Target: helix-hairpin-helix DNA-binding motif class 1 domain-containing protein from a Myxococcales bacterium.

Target sequence: MKPLWLMIASLTASPTLAAPALEGQVNINTAKVTDLVKLPGIGPKKAAAIVRLRERKAFTRPVQIRRIKGIGMRTYKKLLPHLTIVGDTNIKEKDCRR

Starting minibinder: SEKYIKKKLKKFVKKQIKKLIKANKNKYKKKGLDPDELELSIGDELFDPIMALAKEELKKLGVNKPSEELLDVVDKEFDKEVKKEVKKL

All structures and binding effects below are model predictions rather than experimental findings.

## Trial 1: S41→T and D44→E

The variant assessed was S41→T with D44→E, and its predicted binding was far stronger than the starting design's. On binder helix 2, S41 had made no steady contact and D44 only grazed target M73. T41 hydrogen-bonded to target loop residue R61, while the longer E44 formed a salt bridge with R61 and packed against V63. Binder F78 also settled against target M73. Better reach toward R61 plausibly helped, though the mutations were not tested separately. This became the working design.

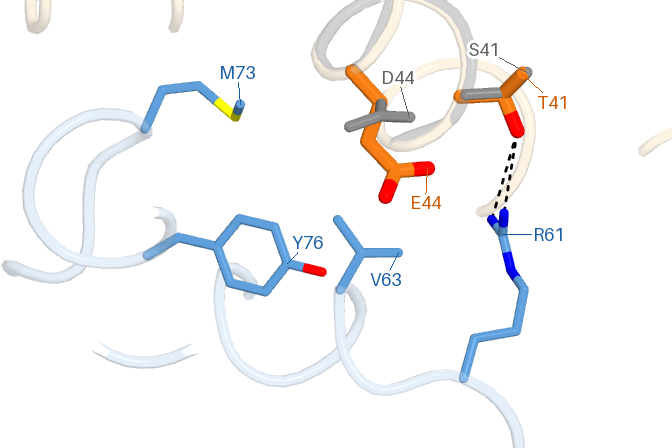
D44→E and S41→T near target R61, V63, M73 and Y76, with the old binder laid onto the new pose, old side chains gray, new ones orange and target residues blue. These views use one predicted model apiece and draw its polar contacts as dashes; the discussion ignores those that don't recur across predictions.

## Trial 2: E44→Y and L71→K

The model said E44→Y with L71→K greatly weakened the interface. It could not place this variant reliably. Tyrosine removed the charge that had paired with target R61, and lysine put a positive charge on binder helix 3 where leucine had rested against target R74. Either could have been responsible, and neither was kept.

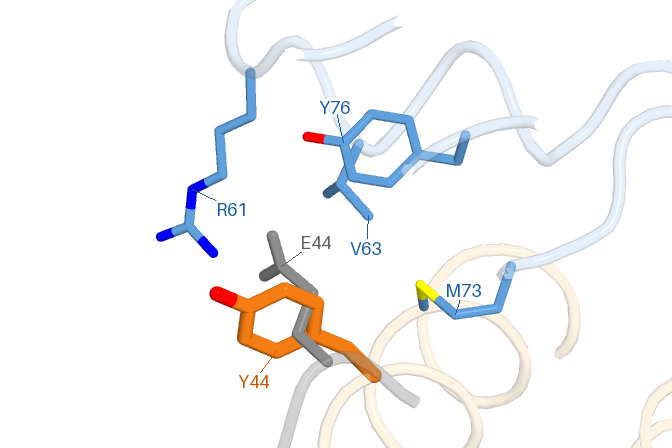
E44→Y with target R61, V63, M73 and Y76.

## Trial 3: G43→E

With the working design as the baseline, G43→E raised predicted affinity. The helix 2 glycine had only brushed target M73, whereas glutamate formed a salt bridge with target R66. Binder E44 also gained a hydrogen bond to target Y76. The new charge pair, and perhaps glutamate's better helix propensity, seemed to outweigh binder K83 now lying near the like-charged R66. The mutation was carried forward.

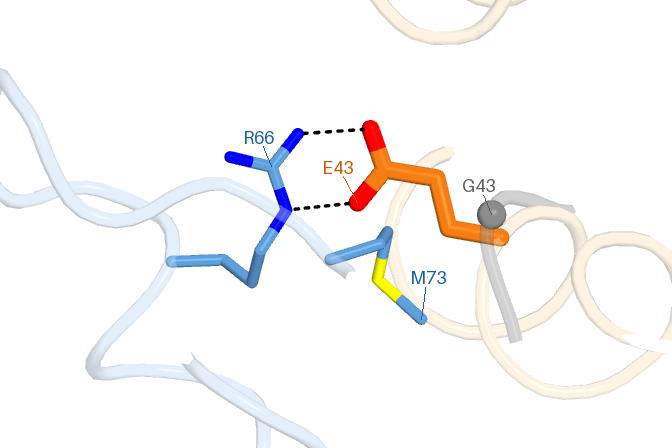
G43→E with target R66 and M73.

## Trial 4: E37→Q and L40→M

Predicted affinity for E37→Q with L40→M was badly compromised. On helix 2, E37 had formed a salt bridge with target R61 and a hydrogen bond to Q64; Q37 only hydrogen-bonded to R61. M40 lay against target V63, Q64 and R67, just as leucine had. The flexible methionine may have fitted less snugly, but the contacts did not settle which mutation hurt. Both were dropped.

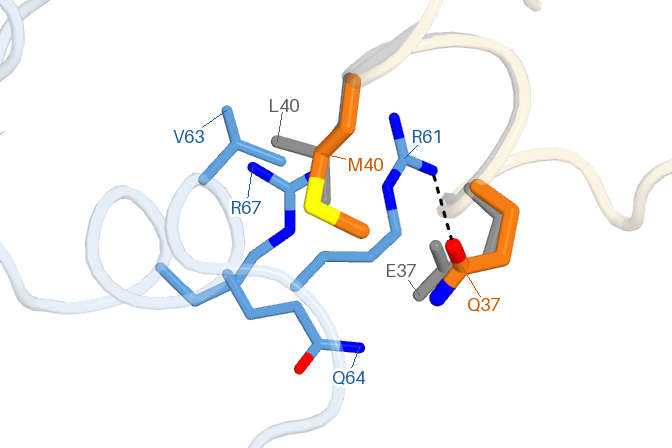
L40→M and E37→Q with target R61, V63, Q64 and R67, the old binder laid onto the new pose.

## Trial 5: E37→H

Per the model, E37→H probably did not alter affinity. Histidine gave up the salt bridge to target R61 and the bond to Q64, but hydrogen-bonded to R61, including through the backbone. A negative charge at binder position 37 thus looked dispensable, making its loss an unlikely sole cause of the previous result. The working design kept E37.

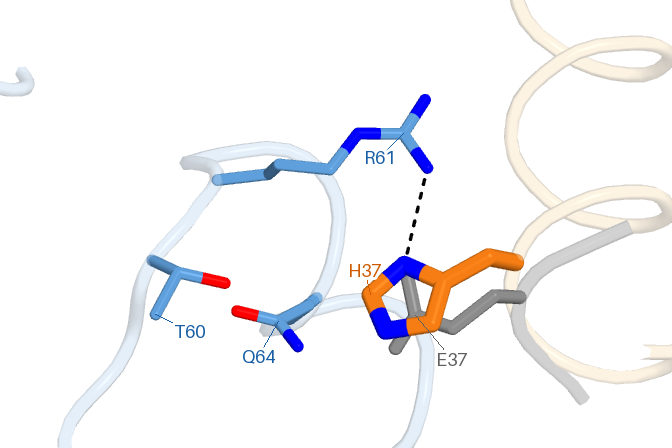
E37→H with target T60, R61 and Q64.

## Trial 6: D36→E and D75→E

The D36→E and D75→E variant was predicted to bind on par with the working design. On helix 2, E36 retained the salt bridge to target R67 but lost aspartate's packing and backbone hydrogen bond there. On helix 3, E75 preserved the packing against target G72 and R74 and the hydrogen bonds to the M73 and R74 backbone, adding a salt bridge to R74. Gains and losses may have cancelled. Neither mutation was adopted.

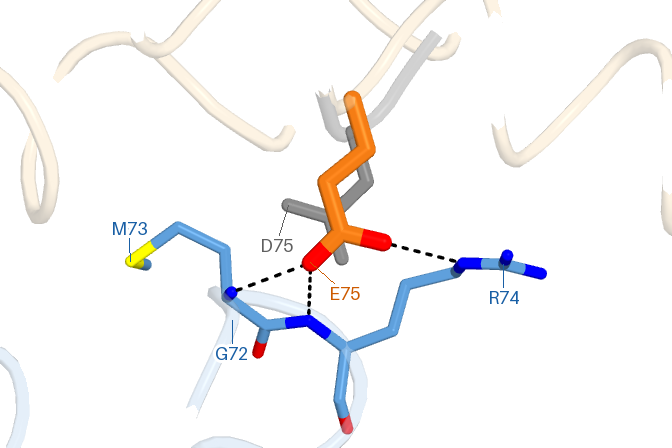
D75→E with target G72, M73 and R74.

## Trial 7: F47→L

The model said F47→L weakened the interface severely. The helix 2 phenylalanine had packed against both target M73 and R74, while leucine reached only M73. Binder E44 also lost its hydrogen bond to target Y76. A broad aromatic face suits both methionine and arginine, and the smaller leucine probably left this patch underfilled. F47 stayed.

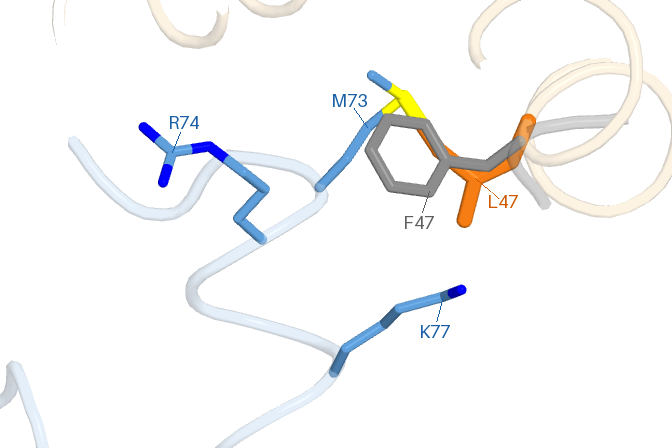
F47→L with target M73, R74 and K77.

## Trial 8: F47→L and E68→D

Against the working design, F47→L with E68→D sharply lowered predicted affinity. On helix 3, D68 maintained the salt bridge to target R74, but the binder shifted, and L47 lay against target R66, M73 and Y76. Binder E43 gained a salt bridge to target R67 while D36 lost its own. Since F47→L alone had done similar damage, it was the likelier cause. The pair was discarded.

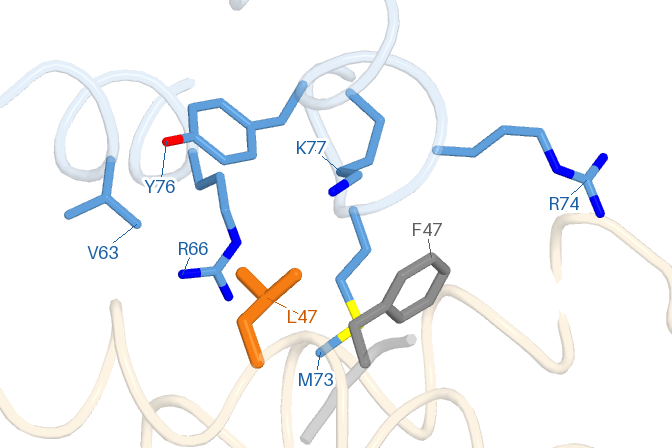
F47→L with target V63, R66, M73, R74, Y76 and K77.

## Trial 9: E37→A and D79→T

Predicted affinity for E37→A with D79→T was improved. A37 shed glutamate's links to target R61 and Q64, leaving a backbone hydrogen bond to R61. On helix 3, T79 packed against target R66 instead of forming a salt bridge, and binder K83 no longer sat near that arginine. Less repulsion and alanine's preference for helices may have helped, though neither mutation could be credited alone. Both entered the working design, despite the salt bridges they removed.

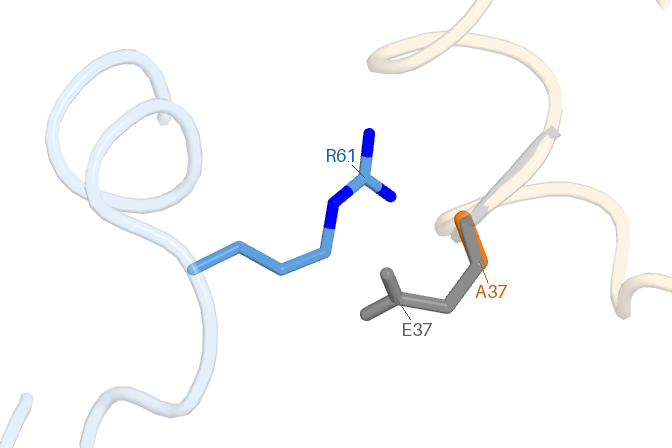
E37→A with target R61, the old binder laid onto the new pose.

## Trial 10: E39→D

Per the model, E39→D probably lowered affinity. Both acids formed a salt bridge from helix 2 to target R67, but with aspartate, binder D36 lost its own bridge to R67 and A37 lost its backbone bond to target R61. The shorter side chain may have held R67 at its neighbors' expense. E39 was retained.

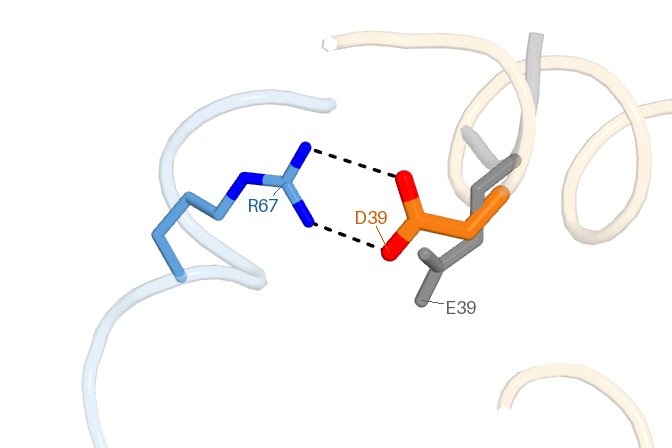
E39→D with target R67.

## Trial 11: E68→D

Next came E68→D alone, with predicted binding about level with the working design's. Aspartate kept the salt bridge to target R74 and added a backbone hydrogen bond to it. Either acid length apparently served here, consistent with F47→L driving the loss in trial 8. The working design was unchanged.

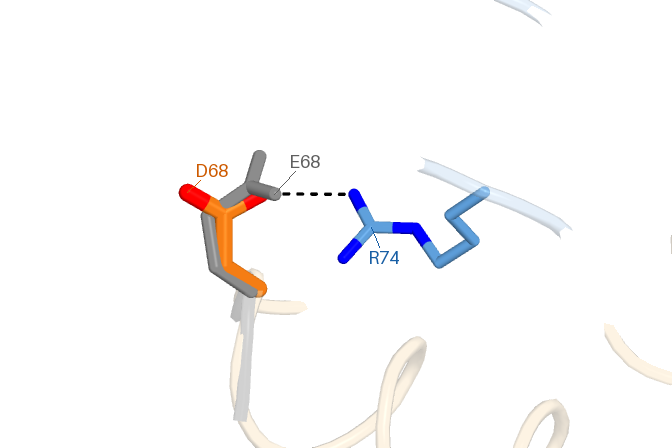
E68→D with target R74.

## Trial 12: L40→E

The model said L40→E greatly weakened the interface. Leucine had nestled against target V63, Q64 and R67. Glutamate still touched V63, hydrogen-bonded to Q64 and formed salt bridges with R61 and R67, but binder E39 and E44 lost their bridges to those arginines. The new acid probably competed with its neighbors while placing charge in a spot suited to hydrocarbon. With the methionine variant also faring poorly, leucine's shape may have mattered too. L40 stayed.

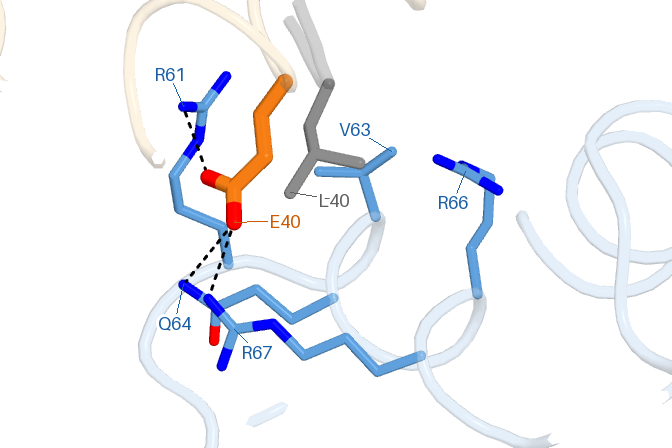
L40→E with target R61, V63, Q64, R66 and R67.

## Trial 13: F78→L

Relative to the working design, F78→L lowered predicted affinity. Phenylalanine had packed against target M73 from helix 3, but leucine hardly reached it, and binder D75 lost its packing against target R74. Covering the methionine seemed to require the larger side chain, so F78 was kept.

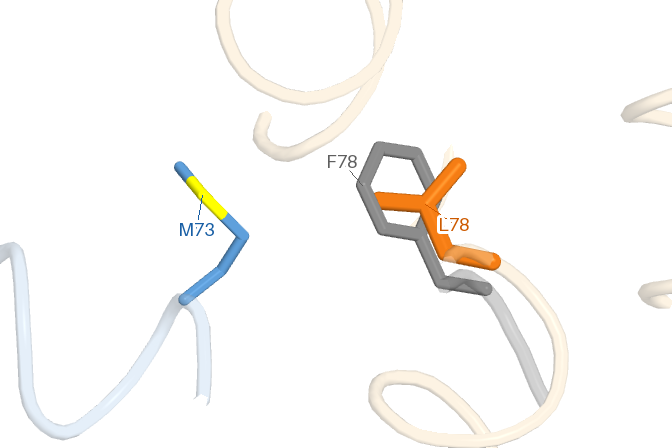
F78→L with target M73.

## Trial 14: D36→E and L71→T

Predicted affinity for D36→E with L71→T was heavily compromised. E36 packed against target R67 and kept the salt bridge, but lost the backbone hydrogen bond. T71 still touched target R74 and added a hydrogen bond, while binder F47 lost contact with target K77. D36→E had been tolerated in trial 6, so suspicion fell on threonine, which is smaller and less helix-friendly than leucine, although it was not tested alone. Neither mutation was kept.

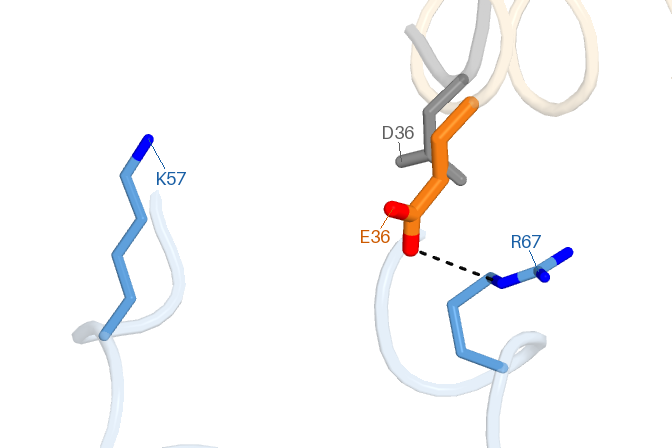
D36→E with target K57 and R67.

## Trial 15: E39→Y and P49→I

Per the model, E39→Y with P49→I probably lowered affinity a great deal. Y39 traded the salt bridge with target R67 for a hydrogen bond to R66, and binder D36 and A37 lost their backbone bonds to the target. Position 49, also on helix 2, made no steady contact either way, but replacing proline could have changed the helix's shape. The two effects could not be separated, and both mutations were dropped.

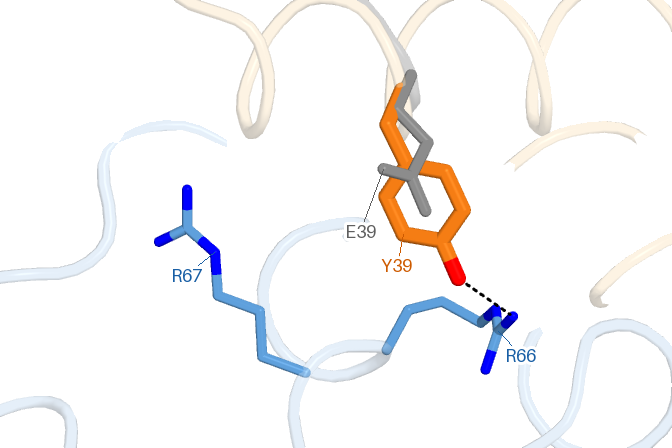
E39→Y with target R66 and R67.

## Trial 16: E43→W and A52→V

The variant carrying E43→W and A52→V was predicted to bind far more weakly than the working design. Tryptophan spread across target V63, R66, G72, M73 and Y76 but sacrificed the salt bridge to R66. Binder F47, M51 and F78 lost packing against target K77, R74 and M73, respectively, suggesting that the bulky ring displaced them. Helix 2 position 52 had no steady target contact before or after, though valine could have disturbed the fold. The pair was discarded.

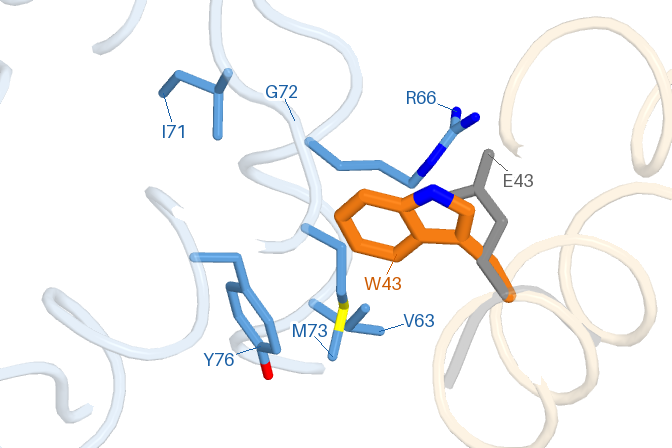
E43→W with target V63, R66, I71, G72, M73 and Y76.

## Trial 17: L20→T

The model said L20→T left the interface essentially intact. Neither residue made steady contact with the target from this position on binder helix 1, which probably explained the indifference. L20 remained in the working design.

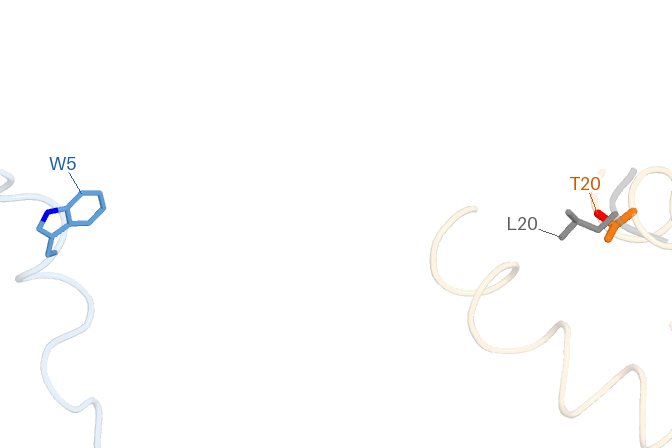
L20→T with target W5.

## Trial 18: E68→T and D75→L

Measured against the working design in the model, E68→T with D75→L cut predicted affinity drastically. No dependable binding arrangement emerged. Threonine removed the charge that had paired with target R74, and leucine could not replace aspartate's hydrogen bonds to the backbone of target M73 and R74. Earlier acid-for-acid swaps at both positions had been tolerated, suggesting that a carboxylate mattered at one or both. Neither mutation was adopted.

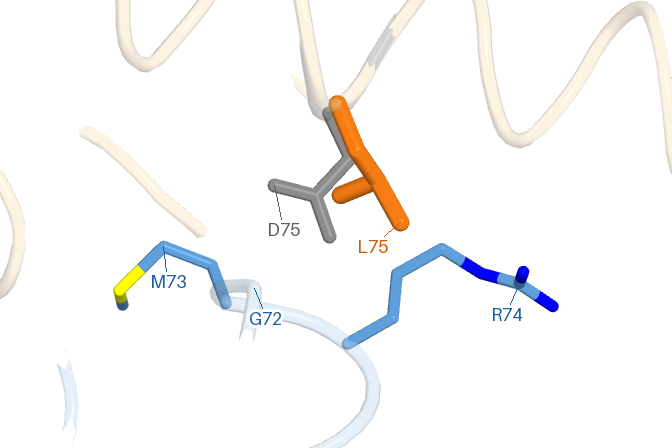
D75→L with target G72, M73 and R74, the variant laid onto the earlier design's pose.

## Trial 19: D36→P and A37→Y

Predicted affinity for D36→P with A37→Y was severely compromised. P36 lost the salt bridge and backbone hydrogen bond to target R67. Y37 gave up the backbone bond to target R61 and only skimmed K57, R61, Q64 and R67. Proline may have distorted this part of helix 2, or tyrosine may have been too bulky. Both were dropped.

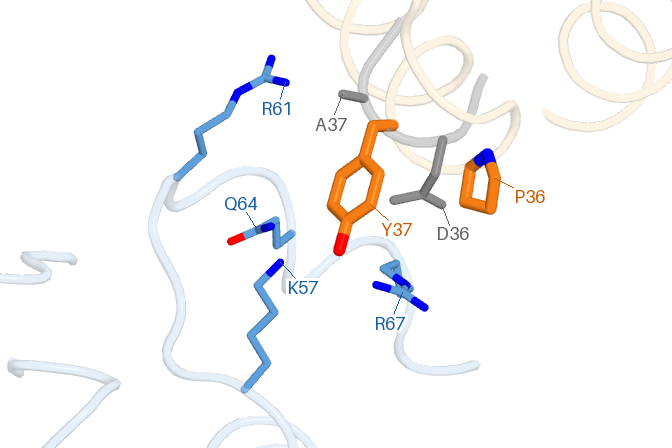
A37→Y and D36→P with target K57, R61, Q64 and R67.

## The resulting design

The best design was the one from trial 9, carrying E37→A, S41→T, G43→E, D44→E and D79→T. Its interface was modelled with confidence, and its predicted binding was far stronger than the starting design's.

Final sequence: SEKYIKKKLKKFVKKQIKKLIKANKNKYKKKGLDPDALELTIEEELFDPIMALAKEELKKLGVNKPSEELLDVVDKEFTKEVKKEVKKL

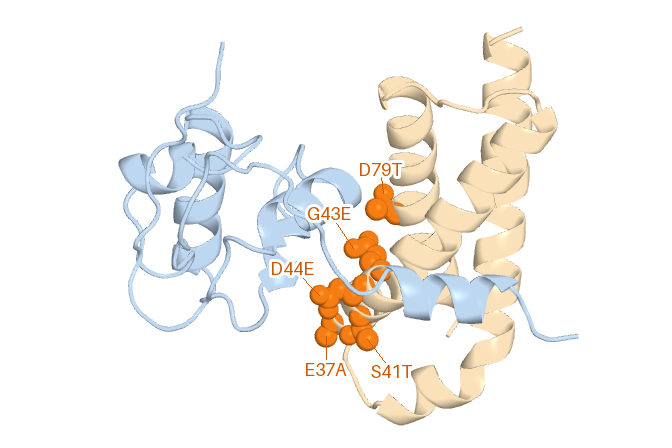
The whole final complex, with the target pale blue, the binder pale orange and side chains that differ from the start as orange spheres.

## What the predictions favored

The predictions favored binder helices 2 and 3 presenting a hydrophobic center ringed by acids. At the center, binder L40 lay against target V63, Q64 and R67, F47 and F78 covered M73, and M51 and L71 flanked R74. The aromatic rings at 47 and 78 and the leucine at 40 had the clearest support, since single substitutions at each lowered predicted affinity.

Around them, binder D36 and E39 paired with target R67, E43 with R66, E44 and the hydrogen-bonding T41 with R61, D48 with K77, and E68 and D72 with R74. Binder D75 held the target backbone at M73 and R74. Glutamate was preferred at 39 and featured in the gains at 43 and 44, while either acid appeared acceptable at 68 and probably at 75. Binder positions 37 and 79 needed no charge, with alanine and threonine doing well together.

The predictions argued against shrinking the aromatic residues or putting an acid at 40. Less certainly, because the mutations came in pairs, they disfavored bulky rings at 37, 39, 43 or 44, proline at 36, polar residues at 71, and removing the acids at 68 and 75. An added salt bridge or broader packing did not pay when it came at the cost of the neighboring residues' contacts.